# Reading a Nanobody Interface, One Round at a Time

The target is a DUF1801 domain-containing protein from Bacteroidota, and the binder is a nanobody of 116 residues. Both chains are numbered sequentially, so the nanobody numbers follow no antibody scheme.

Target sequence: MASSKPQTIDDYMAAFPQSTQQAMQVVRDTIHSALPGLEETISYAIPAFKSKGKCLVYFAGYKTHVGMYPVPTAHPALSKAYEGYKTSGKGAVQFPLNKKMPVALIKKTVKLMYVEQLQKLKG

Starting nanobody: EVKLVESGGGLVQPGGSLRLSCAASGSTDNIFAMGWYRQTPGKQRDLVADIIFEGHADYGDSVKGRFTISRDNTKNTVYLQMNSLKPEDTAVYYCYGKDIGHRIYWGQGTQVTVSS

Here is the predicted structure of the unmutated complex.
Amino acid sequence: MASSKPQTIDDYMAAFPQSTQQAMQVVRDTIHSALPGLEETISYAIPAFKSKGKCLVYFAGYKTHVGMYPVPTAHPALSKAYEGYKTSGKGAVQFPLNKKMPVALIKKTVKLMYVEQLQKLKG
Amino acid sequence: EVKLVESGGGLVQPGGSLRLSCAASGSTDNIFAMGWYRQTPGKQRDLVADIIFEGHADYGDSVKGRFTISRDNTKNTVYLQMNSLKPEDTAVYYCYGKDIGHRIYWGQGTQVTVSS
Repeated sequence: MASSKPQTIDDYMAAFPQSTQQAMQVVRDTIHSALPGLEETISYAIPAFKSKGKCLVYFAGYKTHVGMYPVPTAHPALSKAYEGYKTSGKGAVQFPLNKKMPVALIKKTVKLMYVEQLQKLKG
Repeated sequence: EVKLVESGGGLVQPGGSLRLSCAASGSTDNIFAMGWYRQTPGKQRDLVADIIFEGHADYGDSVKGRFTISRDNTKNTVYLQMNSLKPEDTAVYYCYGKDIGHRIYWGQGTQVTVSS
């Protein structure tokens, strides 16, 4: 098996069409804006962000969307906002490439995920 | 609450193959990732392979090209196809799962022994 695991988020994104790279860059920048100090890494061969040594959020490029994981779309604070997006019920959300990335929603989402992760670390 | 049940371990000759299965039951709607770690006595558990619901997978360096993880989302089951097995692959293989909230669940483990 040839190894194709990217070493960095830049390496990962370089394999995609430019319009997809631009959308992924918005998602990447939005996550950093929402939670300064997150460490970039590659996990599951896709972009990931770590907080305190643990992966918090992932994203991936697809032909027609950017996926983000693991989003708790059933959470009362998020469920209405995600009604207009394809979701898996298992933590996947699809952001269509033919629309602008929803910066405010992504910020709200990752901040909520961070708070919940901190609560689980204490428990 | 999530329960993980492994199967498919056993004794095999070098160069042989085994297929491990792990079925998740209980509150499986929240399971985001499933996979396998392995452990030899006195050592920490090492990643073998894991896979998220959307099919993205990661592999430990020593098994790349020989092992393939796959999942059947309708059965909440993951499979590990282990080919070209070596004595160094001898270990207890633990299924694990991670939910949307990043809680980790472990199976009981299944022994894989590669010996002539």

The starting design lays its three binding loops (CDRs) over strands and loops of the target. In CDR1, the backbone of Thr28 hydrogen-bonds to target Lys90, and Phe32 rests against target Tyr58, Tyr69 and Pro70. In CDR2, Asp50 and Ile52 meet target Tyr44, Phe53 lies by Ser88 and Lys90, and Asp58 forms a salt bridge with Lys5. In CDR3, Ile100 covers Pro70, and His102 hydrogen-bonds to the backbone of Cys55 and Leu56.

Every structure and every binding outcome described here is computed by a model, not measured in an experiment. Each round tests mutations on the best design so far, called the template.

## Round 1

What happens when two neighbouring CDR2 residues swap one greasy side chain for another, I52L and F53I? In the template, Ile52 touches target Tyr44 and Tyr69, while Phe53 touches Ser88 and Lys90.

The pair ranks level with the template, which stays as it is. Leu52 keeps Tyr44 but trades Tyr69 for Ile46, and Ile53 keeps only Lys90. Perhaps the outcome barely moves because both positions stay nonpolar.

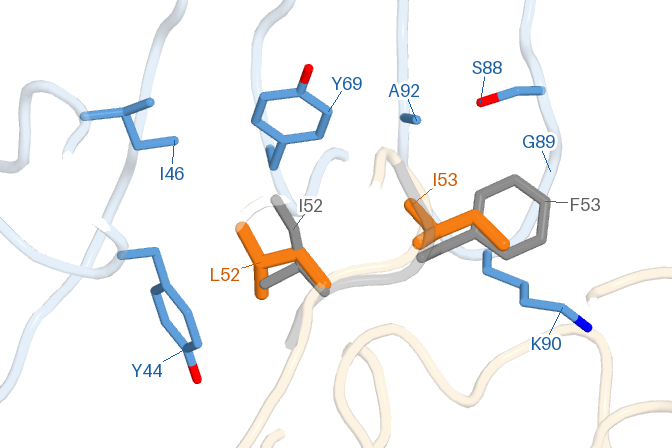
I52L and F53I near target Tyr44, Ile46, Tyr69 and Lys90, with old side chains gray, new ones orange and target residues blue. These views use one predicted model apiece and draw its polar contacts as dashes; some don't hold up in repeat predictions, and the text doesn't count them.

## Round 2

How does CDR2 respond to D50E, which lengthens an acid, and F53Y, which adds a hydroxyl to a ring? Asp50 hydrogen-bonds to target Tyr44; Phe53 sits on Ser88 and Lys90.

This double mutant is predicted to strengthen binding and becomes the template. Glu50 keeps the Tyr44 hydrogen bond, and as the pose shifts, Tyr53 settles against Tyr69, Pro70, Gly91 and Ala92. A ring with some polarity plausibly suits this mixed surface, though the two mutations are not separated.

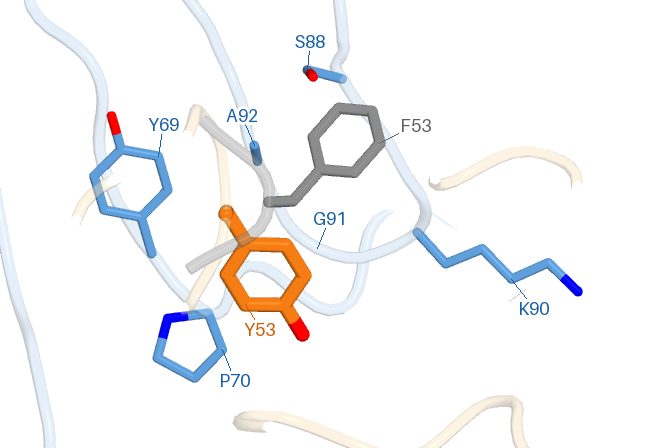
F53Y near target Tyr69, Pro70, Gly91 and Ala92.

## Round 3

Does the interface depend on which acid sits at 29, or on having one at 50? D29E and E50V ask together. Asp29, in CDR1, forms a salt bridge with target Lys90, and Glu50 hydrogen-bonds to Tyr44.

The variant ranks lower, and the template stands. Glu29 only grazes Lys90, and Val50 still touches Tyr44 but has no side-chain group to hydrogen-bond with it. Tyr53 also loses Tyr69, Pro70 and Gly91. Lost polar pairing is a likely reason, with the blame unassigned.

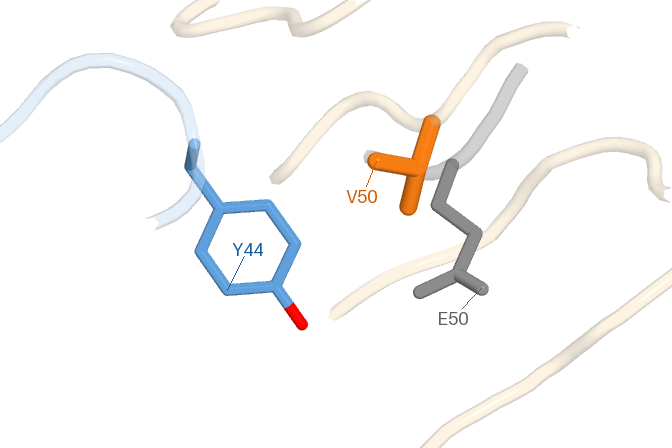
E50V beside target Tyr44.

## Round 4

What if Tyr53 gives way to a long, charged side chain, Y53K, while CDR3 takes G101A? Tyr53 touches target Tyr69, Pro70, Gly91 and Ala92; Gly101 lightly brushes Lys120 and Leu121.

Predicted binding falls sharply, so the template is kept. The model finds no trustworthy placement for this variant, leaving no new contacts to interpret. One possibility is that Lys53 brings positive charge too near target Lys90.

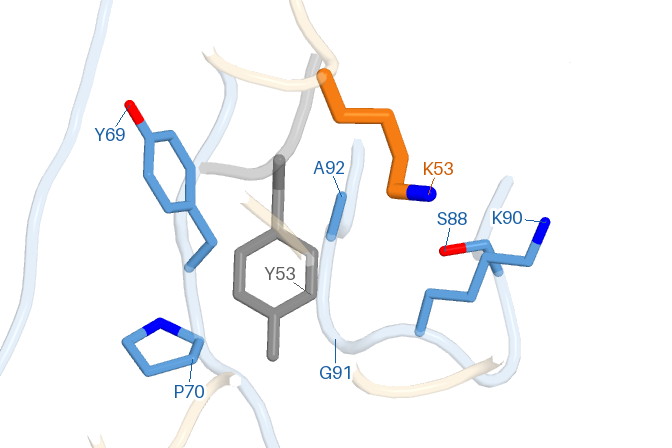
Y53K near target Tyr69, Pro70, Lys90 and Gly91.

## Round 5

How do D58L in CDR2 and G101Q in CDR3 fare? Asp58 touches target Tyr44 and hydrogen-bonds to its backbone; Gly101 makes only slight contact with Lys120 and Leu121.

The pair ranks higher and is carried forward as the new template. Leu58 still lies against Tyr44, without the hydrogen bond, while the Gln101 side chain now hydrogen-bonds to the backbone of target Glu116. A nonpolar residue may suit the Tyr44 ring, but either mutation could be responsible.

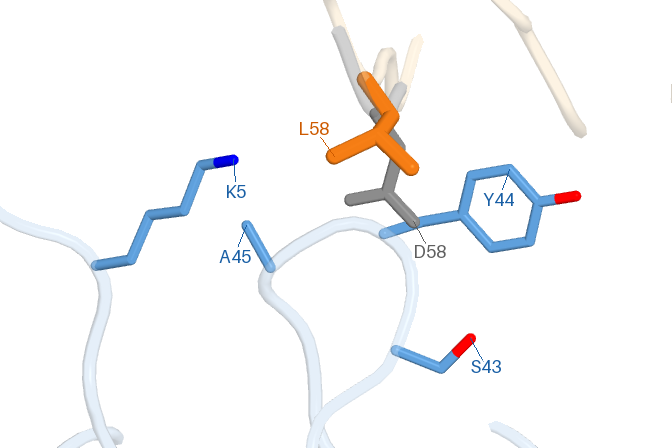
D58L near target Lys5, Tyr44 and Ala45.

## Round 6

What happens when two residues without steady target contacts are changed, T28V in CDR1 and I104D in CDR3?

The combination is predicted to weaken binding greatly, and the template remains. Val28 merely skims target Lys90, and Asp104 touches nothing, yet the pose shifts: Asp29 loses its salt bridge with Lys90, and Tyr53 leaves Tyr69 and Pro70 for Ser88 and Lys90. The lost charge pairing may contribute, but which mutation disturbs the pose is unclear.

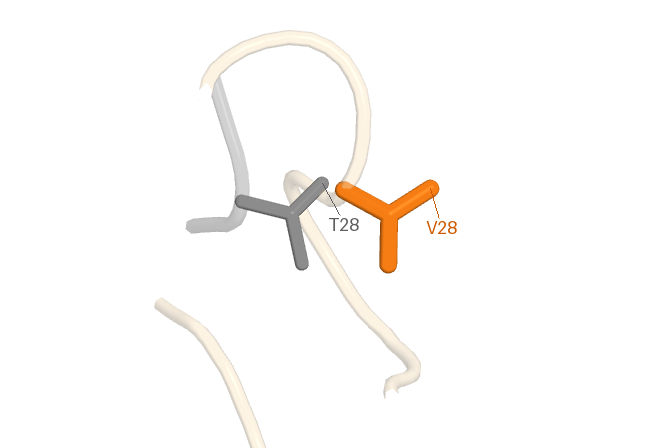
T28V, with no target residue close enough to be drawn.

## Round 7

Is a flexible greasy chain a fair exchange for the ring at 53? Y53M tries it, alongside I100V in CDR3. Tyr53 covers target Tyr69, Pro70, Gly91 and Ala92; Ile100 rests on Pro70.

This one ranks far lower, leaving the template unchanged. Val100 keeps Pro70, but Met53 sits on Ser88, Lys90 and Ala92, and neighbouring Glu54 loses its hydrogen bonds to His65 and Tyr69. Loss of the aromatic ring is a reasonable suspect.

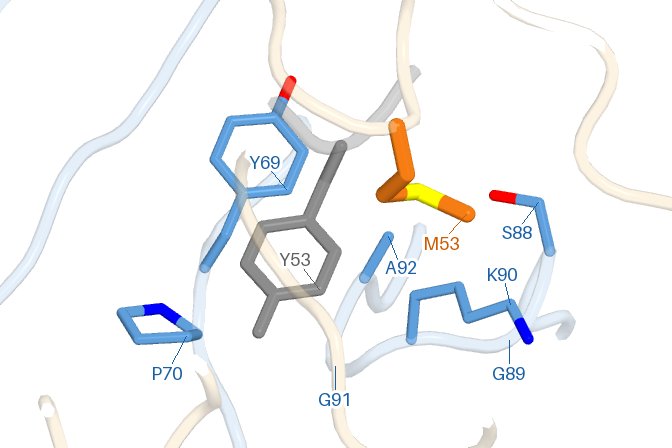
Y53M near target Tyr69, Pro70, Ser88 and Ala92.

## Round 8

Would a bigger ring serve at 53? Y53W arrives with L58P. Tyr53 holds the same four target residues as before, and Leu58 lies against Tyr44.

A large predicted loss of binding follows, and the template holds. No reliable pose emerges, so contacts cannot explain the drop. Proline's restriction of the backbone is one candidate; the larger tryptophan is another.

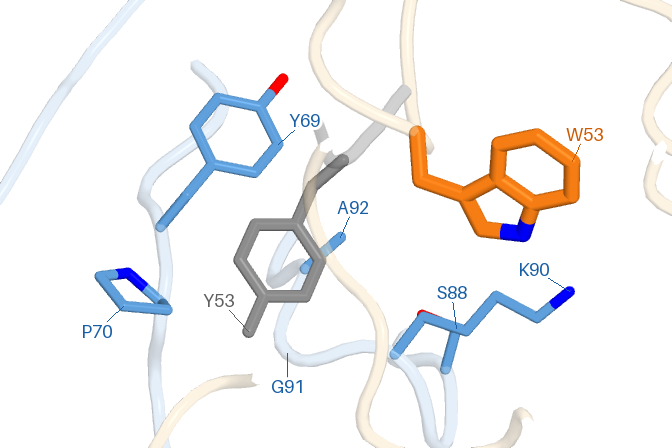
Y53W near target Tyr69, Pro70, Gly91 and Ala92.

## Round 9

Does an acid at 54 need its full length? E54D shortens it, while Q101S shortens a CDR3 side chain. Glu54 hydrogen-bonds to target His65, Tyr69 and Gln94 and also touches Tyr62 and Ser88; Gln101 hydrogen-bonds to the backbone of Glu116.

The shortened pair ranks far below the template, which is retained. Asp54 keeps only Tyr69, and Ser101 touches Lys120 instead of bonding to Glu116. The Asp29 salt bridge with Lys90 disappears too. Shorter reach probably matters, though its cost at each position is unknown.

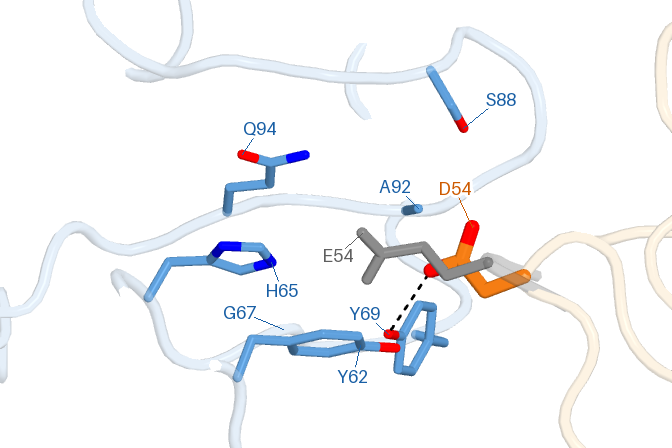
E54D near target Tyr62, His65, Tyr69 and Gln94.

## Round 10

What does I52L do in this template, now joined by K98I in CDR3? Ile52 packs against target Tyr44, and Lys98 just reaches the same residue.

Binding is predicted to weaken greatly, and the template stays. The model offers no dependable pose, so the contacts give no reason. I52L was tolerated beside F53I in the first round, but the different background and partner prevent a clean comparison.

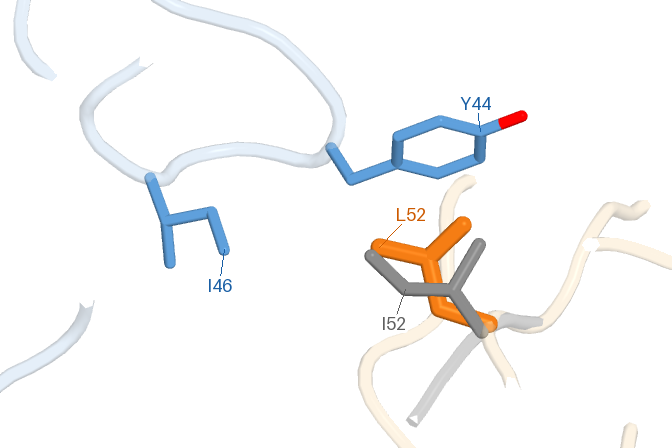
I52L laid onto the earlier design's pose, near target Tyr44 and Ile46.

## Round 11

How does a small acid behave at 53? Y53D is paired with R103K in CDR3. Tyr53 spans target Tyr69, Pro70, Gly91 and Ala92, whereas Arg103 has no steady target contact.

The variant ranks lower, so the template is kept. Asp53 scarcely meets Ala92, Lys103 remains without contact, and Glu54 loses its hydrogen bonds to His65 and Gln94. A small charged side chain probably cannot replace the surface covered by the ring.

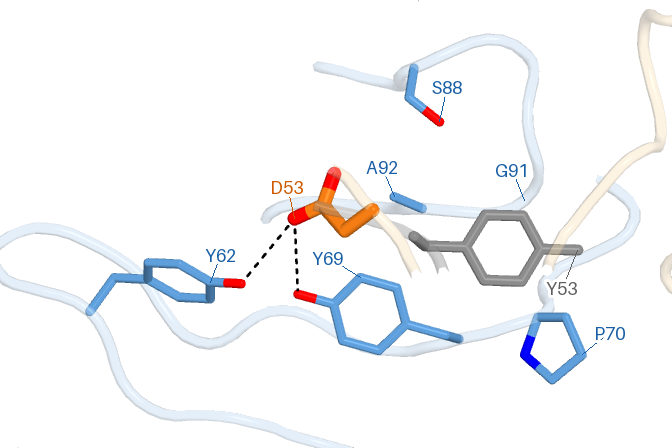
Y53D near target Tyr69, Pro70, Gly91 and Ala92.

## Round 12

Could hydrogen bonding and charge do the work of larger nonpolar surfaces? Y53Q and L58D put this to the test. Tyr53 covers its usual four target residues, and Leu58 touches Tyr44.

The answer is a much lower rank, with no change of template. Gln53 hydrogen-bonds to Ser88 and touches Lys90, while Asp58 gains a salt bridge with Lys5 and a hydrogen bond to the Tyr44 backbone. These polar gains apparently do not repay what is lost, including the Asp29 salt bridge with Lys90.

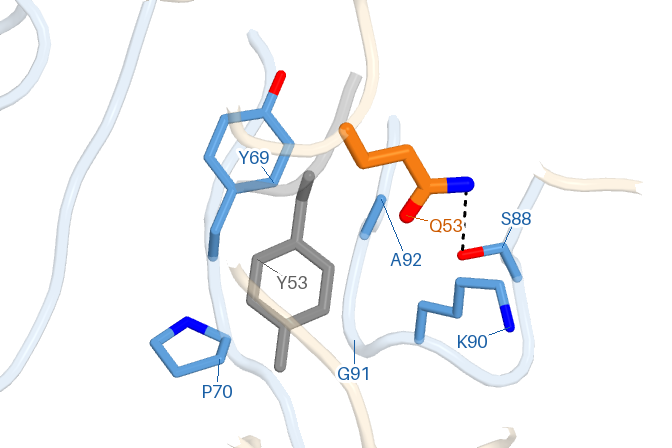
Y53Q near target Tyr69, Pro70, Ser88 and Lys90.

## Round 13

What follows from exchanging an aromatic residue for an aliphatic one, F32L, and an acid for an aromatic one, E50F? Phe32 rests on target Tyr44, Tyr58 and Pro70; Glu50 hydrogen-bonds to Tyr44.

Predicted binding drops heavily, and the template survives. With no credible pose, the cause stays open, though the pair removes both an aromatic ring and a hydrogen-bonding acid.

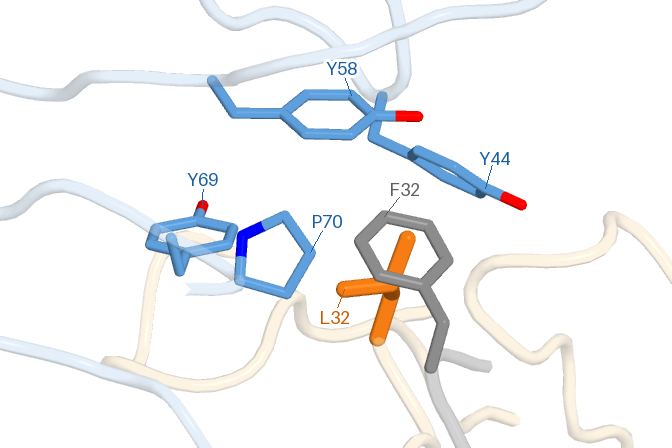
F32L near target Tyr44, Tyr58 and Pro70.

## Round 14

What does trimming a greasy side chain do? L58V is combined with I104D. Leu58 touches target Tyr44, while Ile104 has no steady target contact.

The double mutant ranks higher and becomes the template. Val58 still packs on Tyr44, and Asp104 still touches nothing, so the contacts do not explain the gain. Val58 may simply fit a little better, but I104D could also contribute.

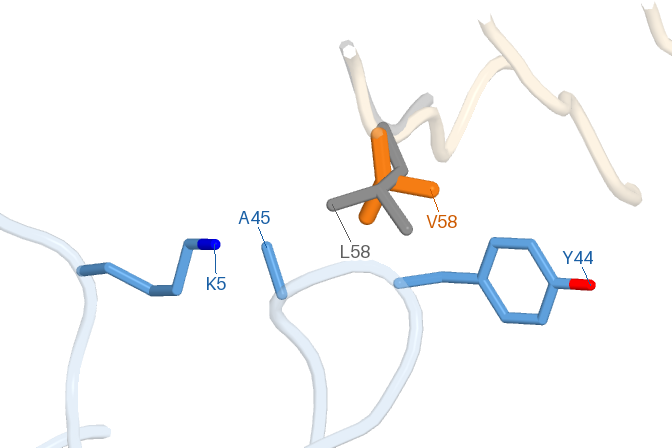
L58V near target Lys5, Tyr44 and Ala45.

## Round 15

How much rests on the side chain at 102? H102G removes it, while A57T enlarges a CDR2 residue. His102 packs on target Lys54 and hydrogen-bonds to Gln117; Ala57 just brushes Tyr44.

The change is predicted to weaken binding severely, so the template is unchanged. Thr57 still only brushes Tyr44, but Gly102 has no steady target contact. Having no side chain, glycine cannot replace histidine's interactions, a likely part of the loss.

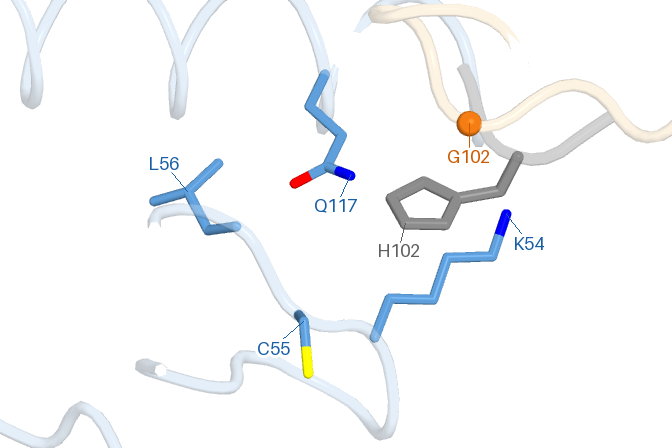
H102G near target Lys54, Cys55, Leu56 and Gln117.

## Round 16

Are similar-sized greasy residues interchangeable here? I52L and I100M probe CDR2 and CDR3 together. Ile52 touches target Tyr44, and Ile100 touches Pro70.

The pair ranks far lower, and the template remains. Leu52 and Met100 keep those contacts, but the pose shifts and Tyr53 loses Tyr69 and Pro70. Shape may matter as well as greasiness, although the local contacts alone do not explain the fall.

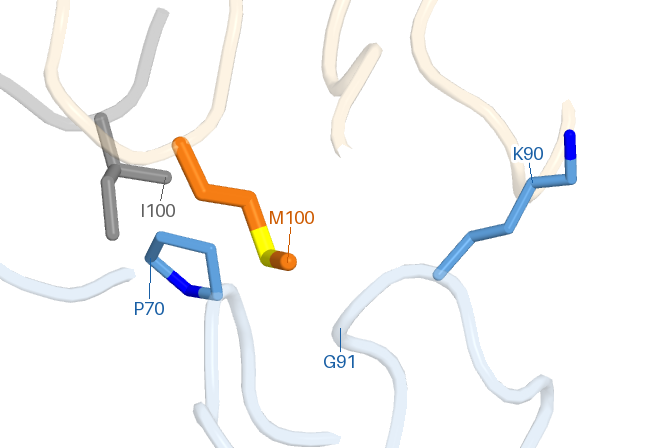
I100M near target Pro70, Lys90 and Gly91.

## Round 17

What becomes of the interface when two rings go at once, through F32E and Y53P? Phe32 covers target Tyr44, Tyr58 and Pro70; Tyr53 covers Tyr69, Pro70, Gly91 and Ala92.

Binding is predicted to weaken greatly, and the template stands. There is no confident placement to read, but removing both aromatic surfaces is a plausible cause.

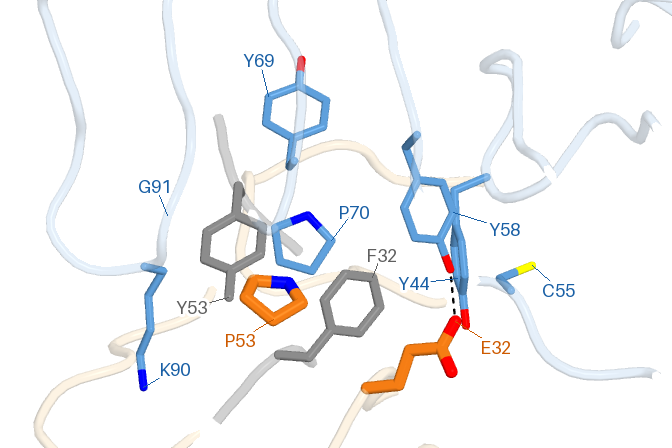
F32E and Y53P near target Tyr44, Tyr58, Tyr69 and Pro70.

## The final design and its lessons

The best design is the template from Round 14. It differs from the start by D50E, F53Y, D58V, G101Q and I104D, and ranks far higher in the predictions.

Final nanobody: EVKLVESGGGLVQPGGSLRLSCAASGSTDNIFAMGWYRQTPGKQRDLVAEIIYEGHAVYGDSVKGRFTISRDNTKNTVYLQMNSLKPEDTAVYYCYGKDIQHRDYWGQGTQVTVSS

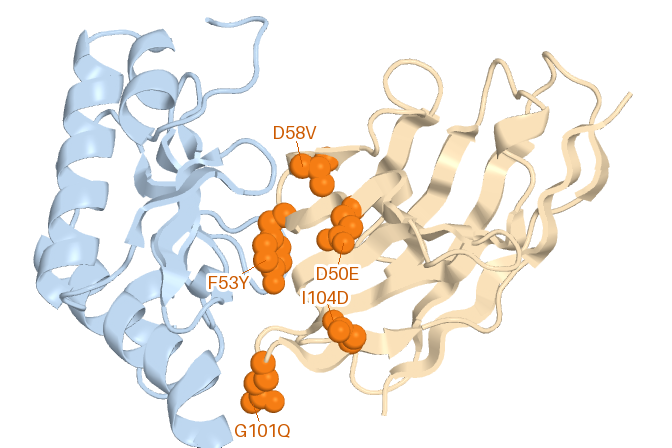
The whole final complex, with the target pale blue, the nanobody pale orange and the side chains that differ from the start shown as orange spheres.

What does this target want from a binder? The predictions favor aromatic side chains at 32 and 53, facing a surface built from target Tyr44, Tyr58, Tyr69, Pro70, Gly91 and Ala92. Tyrosine is the best choice seen at 53; every later replacement ranks lower, though always with a partner mutation.

They also favor acids around that surface: Asp29 to pair with target Lys90, Glu50 for Tyr44, and Glu54, at full length, for His65, Tyr69 and Gln94. Position 58 seems to prefer a compact nonpolar residue against Tyr44, with valine the latest improvement. Isoleucine at 52 and 100 and histidine at 102 look safest to keep, although leucine at 52 makes little difference in the first round. Gln101 is promising but never tested alone.

What should a designer avoid? The predictions advise against lysine, aspartate, glutamine, methionine, tryptophan or proline at 53, proline at 58, and a shortened acid at 54. Because mutations came in pairs, each warning is a hint rather than an isolated effect. I104D shows why: it appears in both a large predicted loss and a gain, so its partner and background matter.